Designing a nanobody against a Paenibacillus RNA 2'-phosphotransferase

This site on the RNA 2'-phosphotransferase of Paenibacillus poses a mixed chemical problem. Its helices interleave leucine and isoleucine with glutamine, threonine and arginine, beside a loop offering exposed backbone and an aspartate. A binder must cover the nonpolar surface without stranding the polar groups. All structures and binding outcomes here are computer predictions, not measurements.

Target sequence: MDKKTELSLSKFISKVLRHEAKRFGLDQDEDNFVNLTQFIQVIRQEFTGSASIVDIQYLLTSSEKQGIKRFQIEGDKVRATYKHTWKKGKQLNDNFTNDEL

Starting nanobody: QVQLVESGGGLVQAGGSLRLSCAASGSISSDDLMGWYRQAPGKQRELVATILGDVFESYADSVKGRFTISRDNAKNTVYLQMNSLKPEDTAVYYCRHTDFTGPGSRDYWGQGTQVTVSS

Predicted structure:
């Protein structure tokens, strides 16, 4: 996967999970998780580039900002993370200006 | 069109081990989600373990460190190695295959294999 496509896919994943889950028919639970299968289908159907399951899986598990994972898979569900999701006594860099990663 | 057949269940004493197998009737690609679920009497079916894209394993908290999901693509088979079994693991275990081709996901379920853990 080239870097331009990787960046575009990463941004699309973040937009869907953080801002537009309901628009794409994804129901979030009280912890902001959506169904992993449904999420993957949304990405494969709606992303304008080509995205394999391996590419999606890689971004969901490896994408970081300032050393903090941007997404989380648990079993058959997935969510975007925020500073408060990971922070428990850990100090984030003060240059980080929003909750989303 | 894909049939999943679980095997390897049975009766085992607490602390014992079992290995479940899930054989698929056709070729399954690594571009999928495979998983094990279980259902105890009177309870809802619950997730045990998944493997996404043939590389990413995830586990329910209740089985972490005791159970391992794996797959052998040459044999079209997914396994669940269950160690340090507890009576609470007693359930019918189901294999699930999610195929992402086409406009919607296609879910295939096996018929289940009984696991009984005696105290």
């Amino acid at each position: 996967m080239d870097k331009k496509t990787e960046l575009s896919l990463s941004k699309f994943i973040s937009k869907v999970l953080r801002h537009e889950a309901k628009r794409f028919g994804l129901d979030q639970d009280e912890d902001n998780f959506v169904n992993l299968t449904q999420f993957i289908q949304v990405i494969r159907q709606e992303f304008t580039g080509s995205a394999s399951i391996v590419d999606i899986q890689y971004l969901l598990t490896s994408s970081e900002k300032q050393g903090i994972k941007r997404f989380q898979i648990e079993g058959d569900k997935v969510r975007a993370t925020y500073k408060h999701t990971w922070k428990k006594g850990k100090q984030l860099n003060d240059n980080f200006t929003n909750d989303e990663l | 069109q894909v049939q999943l057949v679980e095997s390897g269940g049975g009766l085992v004493q607490a602390g014992g081990s079992l290995r479940l197998s899930c054989a698929a009737s056709g070729s399954i690609s690594s571009d999928d989600l495979m998983g094990w679920y279980r259902q105890a009497p009177g309870k809802q079916r619950e997730l045990v373990a998944t493997i996404l894209g043939d590389v990413f394993e995830s586990y329910a908290d209740s089985v972490k460190g005791r159970f391992t999901i794996s797959r052998d693509n040459a044999k079209n088979t997914v396994y669940l190695q269950m160690n340090s079994l507890k009576p609470e693991d007693t359930a019918v275990y189901y294999c699930r295959h999610t195929d992402f081709t086409g406009p919607g996901s296609r879910d295939y379920w096996g018929q289940g294999t009984q696991v009984t853990v005696s105290s």

Numbering is sequential along each chain, not by an antibody scheme. Mutations are always in the binder, and the residues they contact are the target's. Each variant is built on the reference, the best design so far, initially the starting nanobody.

The first variant is D31G/L33M/L52V/S58G. In CDR1, D31 forms a salt bridge with target R44 and hydrogen-bonds to the I53 backbone, while L33 contacts L36. In CDR2, L52 rests against target I40, I53 and Q57, and S58 hydrogen-bonds to the G75 backbone. The predicted interaction suffers badly. No reliable pose emerges, perhaps because the glycines remove polar anchors while valine shortens a nonpolar contact.

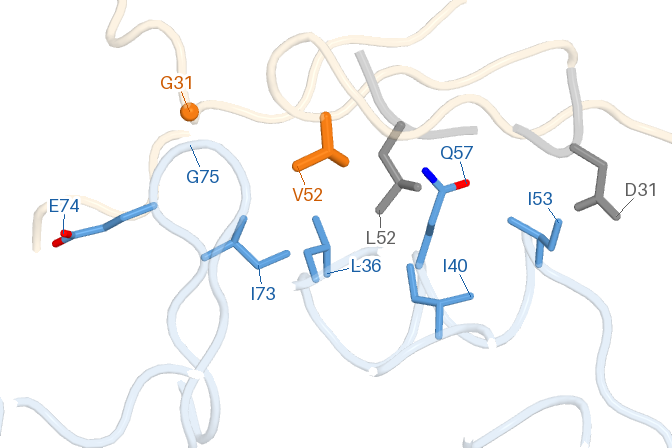
L52V and D31G near target I40, I53 and Q57, with old side chains gray, new ones orange and target residues blue. Dashes in these pictures mark polar contacts in a single prediction; the text goes by what most predictions agree on, which may be fewer bonds.

Next is F56Y/F100I/G102L/G104M. F56 lies against target Q57, T61 and I73, and F100, in CDR3, against T37, I40, Q41 and I53. The G102 backbone hydrogen-bonds to target Q41, while G104 only grazes Q41 and Q45. This form is predicted to perform far worse than the reference. Its placement is uncertain, and altering both phenylalanines may disrupt too much packing.

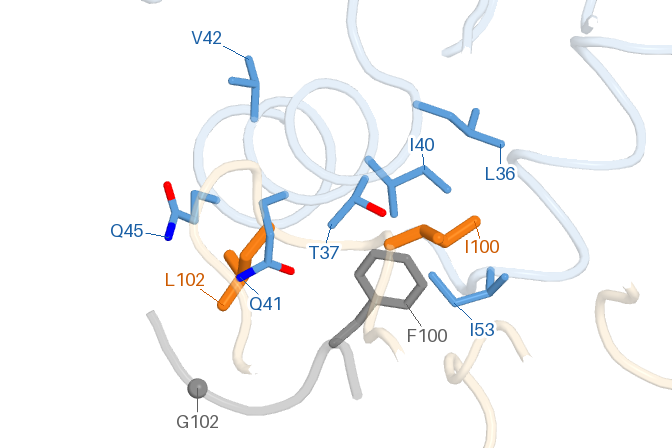
F100I and G102L, overlaid on the reference pose, near target T37, I40 and Q41.

G53K/S58K/G102A/G104T replaces binder G53, which brushes target I53 and V54, along with S58 at the G75 backbone and the glycines near Q41. The model suggests much looser binding and offers no dependable geometry. Lysine may be too long to reproduce serine's hydrogen bond, and losing glycines could strain the loops.

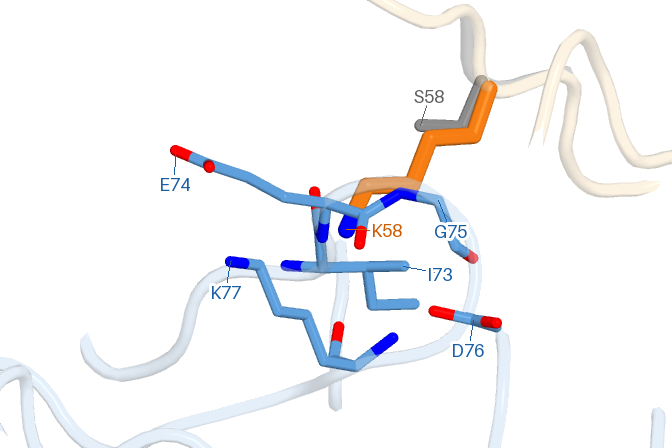
S58K, overlaid on the reference pose, beside target E74, G75 and D76.

In T50V/T98Q/G102F/P103L, the original T50 hydrogen-bonds to the target G75 backbone, T98 touches T37, and G102 and P103 lie by Q41. The binder appears to bind far less tightly in the prediction, with no settled pose. Valine keeps threonine's shape but lacks its hydroxyl, though the bulkier CDR3 could equally be responsible.

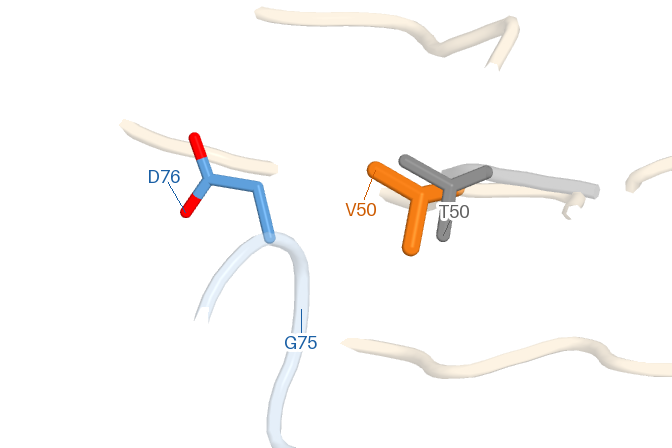
T50V beside target G75 and D76.

F56D/G102Y changes the ring covering target Q57, T61 and I73 and the glycine bonded to Q41. The pair is a major setback for predicted binding. No trustworthy complex results, but aspartate seems poorly suited to this patch, since burying a charge against isoleucine is costly.

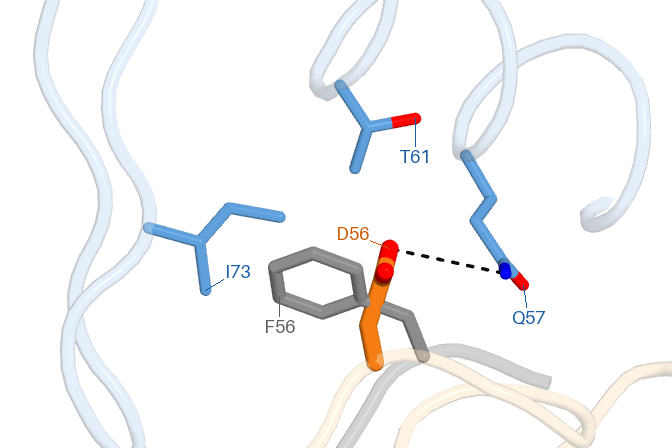
F56D near target Q57, T61 and I73.

F56Y/F100Q/G102Q/P103T alters that same ring, the F100 ring over target I40 and I53, and the turn beside Q41. The reference is expected to remain by far the better binder. The variant cannot be placed confidently, and glutamine plausibly makes a poor substitute for a broad nonpolar face.

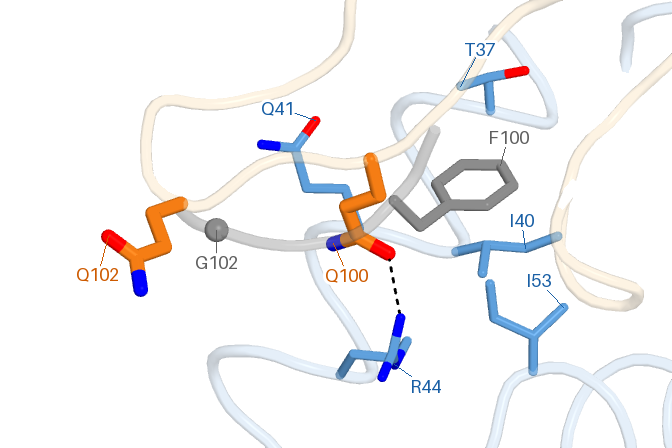
F100Q and G102Q near target I40, Q41 and I53.

G102H/S105H replaces the glycine bonded to target Q41 and a serine that skims T37 and Q41. The predicted interaction is essentially unaffected, and the reference stays. H102 makes no lasting contact, but H105 leans on target T37 and Q41 and hydrogen-bonds to Q41. One link apparently substitutes for another, so glycine at 102 is not indispensable.

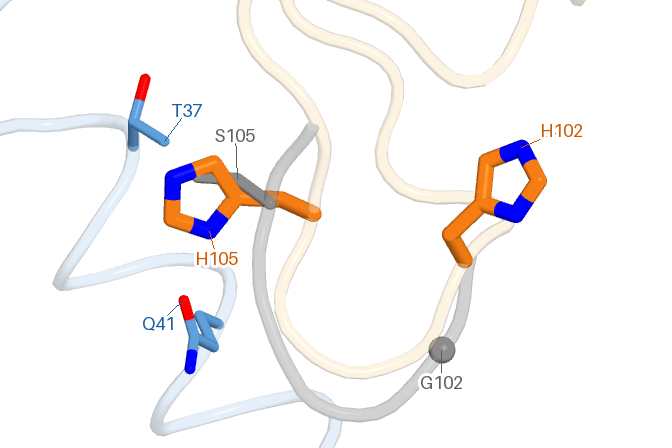
S105H and G102H beside target T37 and Q41.

D31A/G104S changes the aspartate that engages target R44 and I53, and a glycine at the edge of Q41 and Q45. This form performs worse than the reference in the model. A31 still touches target I53 but loses the salt bridge and hydrogen bond, while S104 hardly reaches Q41. Binder L52 also leaves target I53, and V55 and F56 leave Q57. The carboxylate may therefore help seat the neighboring CDR2.

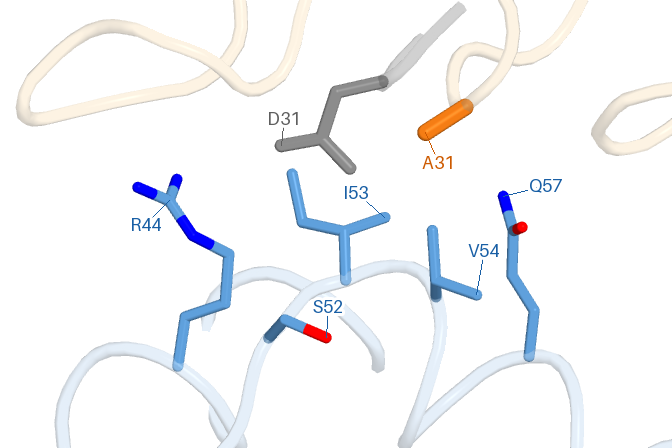
D31A near target R44, I53 and Q57.

F100W/S105E enlarges the ring lying on target T37, I40, Q41 and I53, and puts a charge where serine grazes T37 and Q41. The model suggests a sharp loosening of binding, with no credible pose. Tryptophan may not fit where phenylalanine does, although the glutamate's effect cannot be separated.

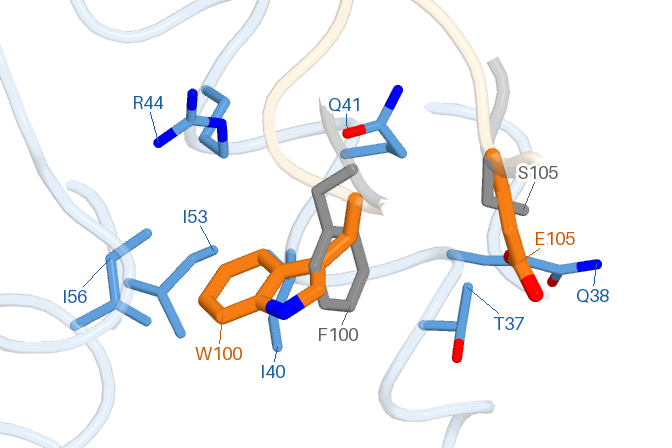
F100W and S105E, overlaid on the reference pose, near target T37, I40 and Q41.

L33V/S58G/G102S/S105V alters the contacts with target L36, the G75 backbone and Q41. The binder is predicted to hold the target much less tightly. Its position is unresolved, and the missing hydroxyl at 58 is one candidate cause among several.

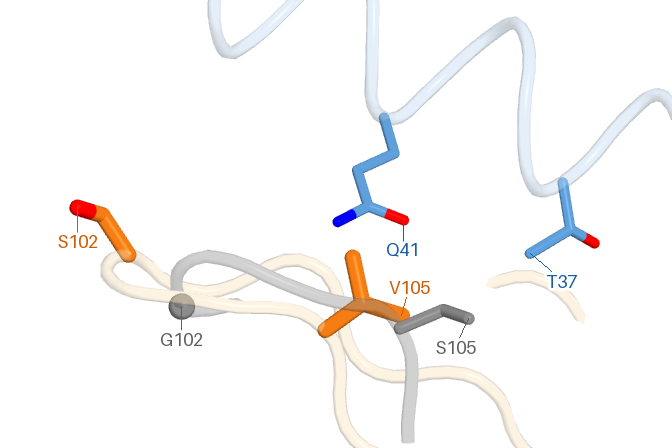
S105V and G102S beside target T37 and Q41.

S58Q/F100Q puts glutamine in place of both the serine bonded to target G75 and the ring over I40 and I53. This is a large setback for computed binding, again without a reliable structure. Glutamine may be too long at the first site and too polar at the second.

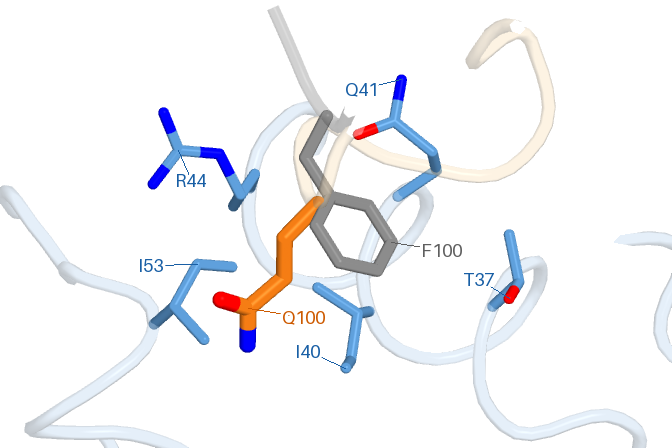
F100Q, overlaid on the reference pose, near target I40, Q41 and I53.

L52F/F56I changes the leucine on target I40, I53 and Q57 and the phenylalanine on Q57, T61 and I73. The reference is predicted to remain the better binder. F52 additionally reaches target L36, but I56 no longer reaches I73. Binder D31 loses its salt bridge and hydrogen bond, V55 leaves target Q57, and binder D61 approaches the like-charged target E74. Redistributing bulk within CDR2 seems to disturb polar contacts elsewhere.

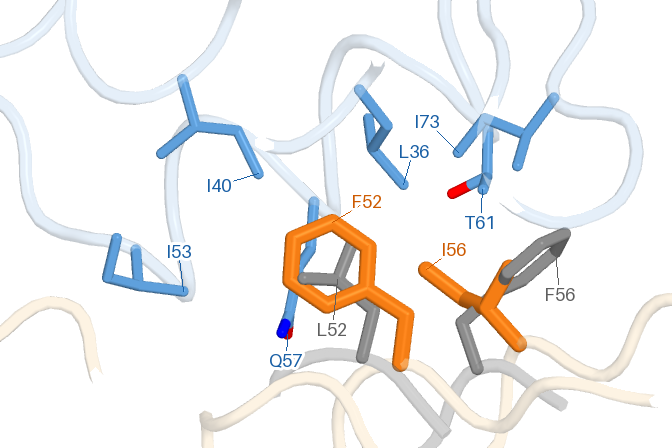
L52F and F56I near target L36, I40, Q57, T61 and I73.

D31N/L33K/F100L/P103N neutralizes the partner of target R44, puts a charge where leucine meets L36, shrinks the side chain over I40 and I53, and replaces a proline near Q41. The modeled interaction suffers severely, leaving no convincing pose. Asparagine cannot form a salt bridge, and lysine probably suits the nonpolar contact poorly.

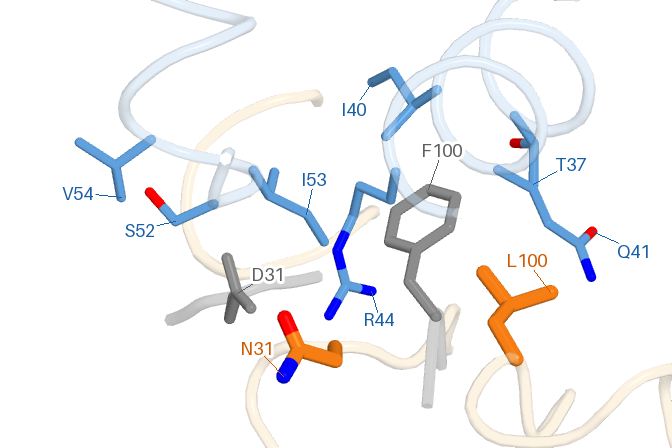
F100L and D31N near target I40, R44 and I53.

L52N/T98L/F100Q/G104V changes both residues covering target I40, the threonine on T37 and a glycine near Q41. This form is expected to perform far worse than the reference. No dependable arrangement is found, possibly because amides now face the target's isoleucines.

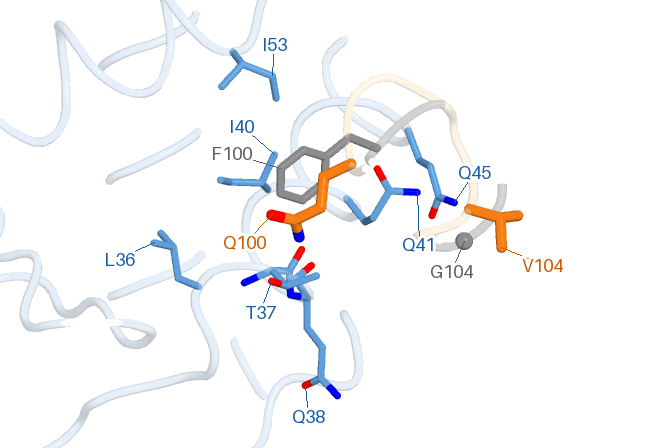
F100Q and G104V, overlaid on the reference pose, near target I40, Q41 and I53.

In D54I/G104P/S105A/R106E, the original D54 and R106 make no consistent target contact, while G104 and S105 lightly touch the helix around target Q41. The model suggests tighter binding, and this variant becomes the reference. The A105 backbone hydrogen-bonds to target Q41, P104 only brushes it, I54 and E106 remain out of contact, and binder V55 leaves target Q57. Proline might stiffen CDR3 in a useful shape, but the contacts explain little and no single mutation can be credited.

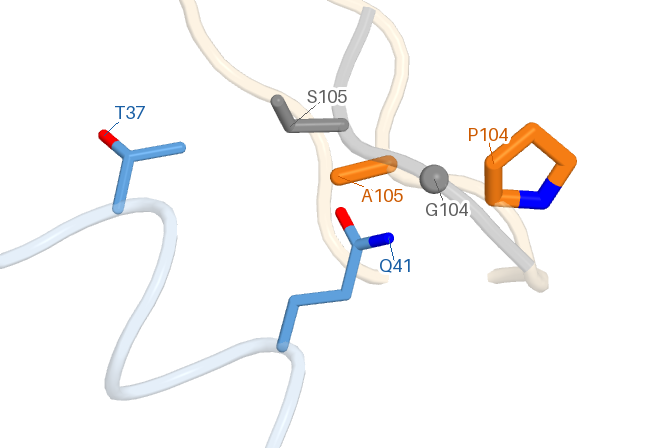
S105A and G104P beside target T37 and Q41.

L33I/S58T, built on this new reference, changes the leucine on target L36 and the serine bonded to the G75 backbone. The binder appears to bind more tightly in the prediction, and both mutations are carried forward. I33 now contacts target T37, while T58 keeps the hydrogen bond and also nestles against G75. Binder L52 moves from target I40 and I53 to L36, F100 gains packing and a backbone hydrogen bond with R44, and T50 loses its bond to G75. Threonine plausibly helps by adding a methyl while retaining the hydroxyl, though neither mutation is tested alone.

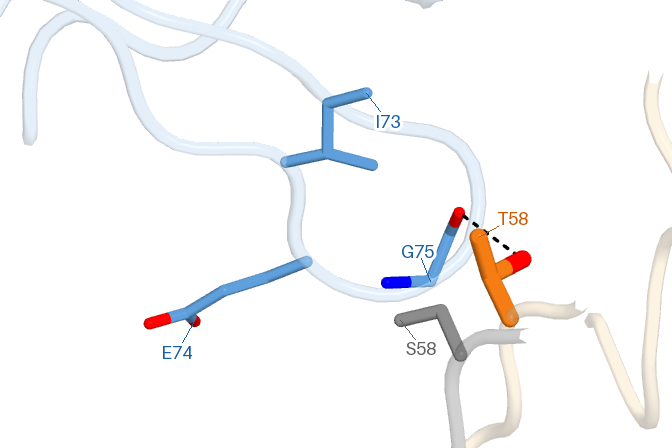
S58T beside target I73, E74 and G75.

D31S/D99S replaces the aspartate paired with target R44 and another with no persistent target contact. It is a large setback for predicted binding and is not kept. The pose shifts: S31 touches target I53 and makes a backbone hydrogen bond with Q57, but the salt bridge is gone. Binder I33 moves from target T37 to L36, F100 picks up T37, and framework Y37 and L47 lose target D76. The charge at 31 probably helps orient the binder, although D99 could also support CDR3.

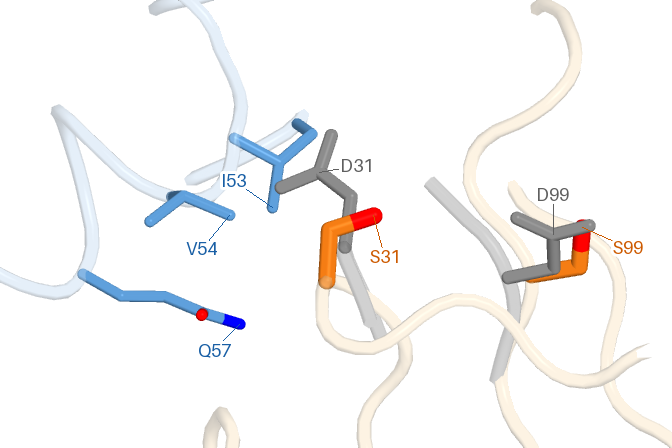
D31S and D99S, with the reference binder overlaid on the new pose, near target I53, V54 and Q57.

The best design overall carries L33I/D54I/S58T/G104P/S105A/R106E. It is predicted to bind far better than the start, with moderate confidence in the modeled interface.

Final nanobody: QVQLVESGGGLVQAGGSLRLSCAASGSISSDDIMGWYRQAPGKQRELVATILGIVFETYADSVKGRFTISRDNAKNTVYLQMNSLKPEDTAVYYCRHTDFTGPPAEDYWGQGTQVTVSS

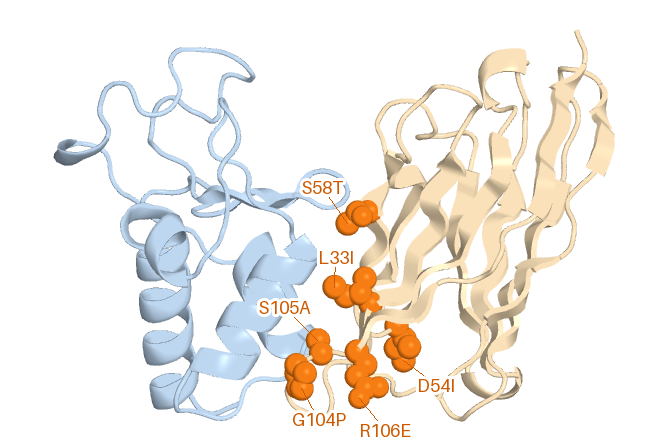
The final complex, with the target pale blue, the binder pale orange and side chains that differ from the start as orange spheres.

The predictions favor a nonpolar core held between polar anchors. Binder F100 covers target I40, Q41, R44 and I53, F56 covers Q57, T61 and I73, and L52 meets L36 and Q57, with I33 and T98 on target T37. On one side, binder D31 supplies a carboxylate for target R44 and the I53 backbone. On the other, the target's G75 and D76 loop favors a small hydroxyl-bearing residue at binder 58, threonine in the best design, supported by framework Y37 and L47.

The predictions argue against removing the charge at binder 31, replacing L52 or either of those phenylalanines, or putting glycine or a long side chain at 58. Every variant that does so fares worse, although each also carries other mutations. The more promising room for change lies in conservative substitutions at 33 and 58 and at the rim, particularly binder 104 to 106 near target Q41.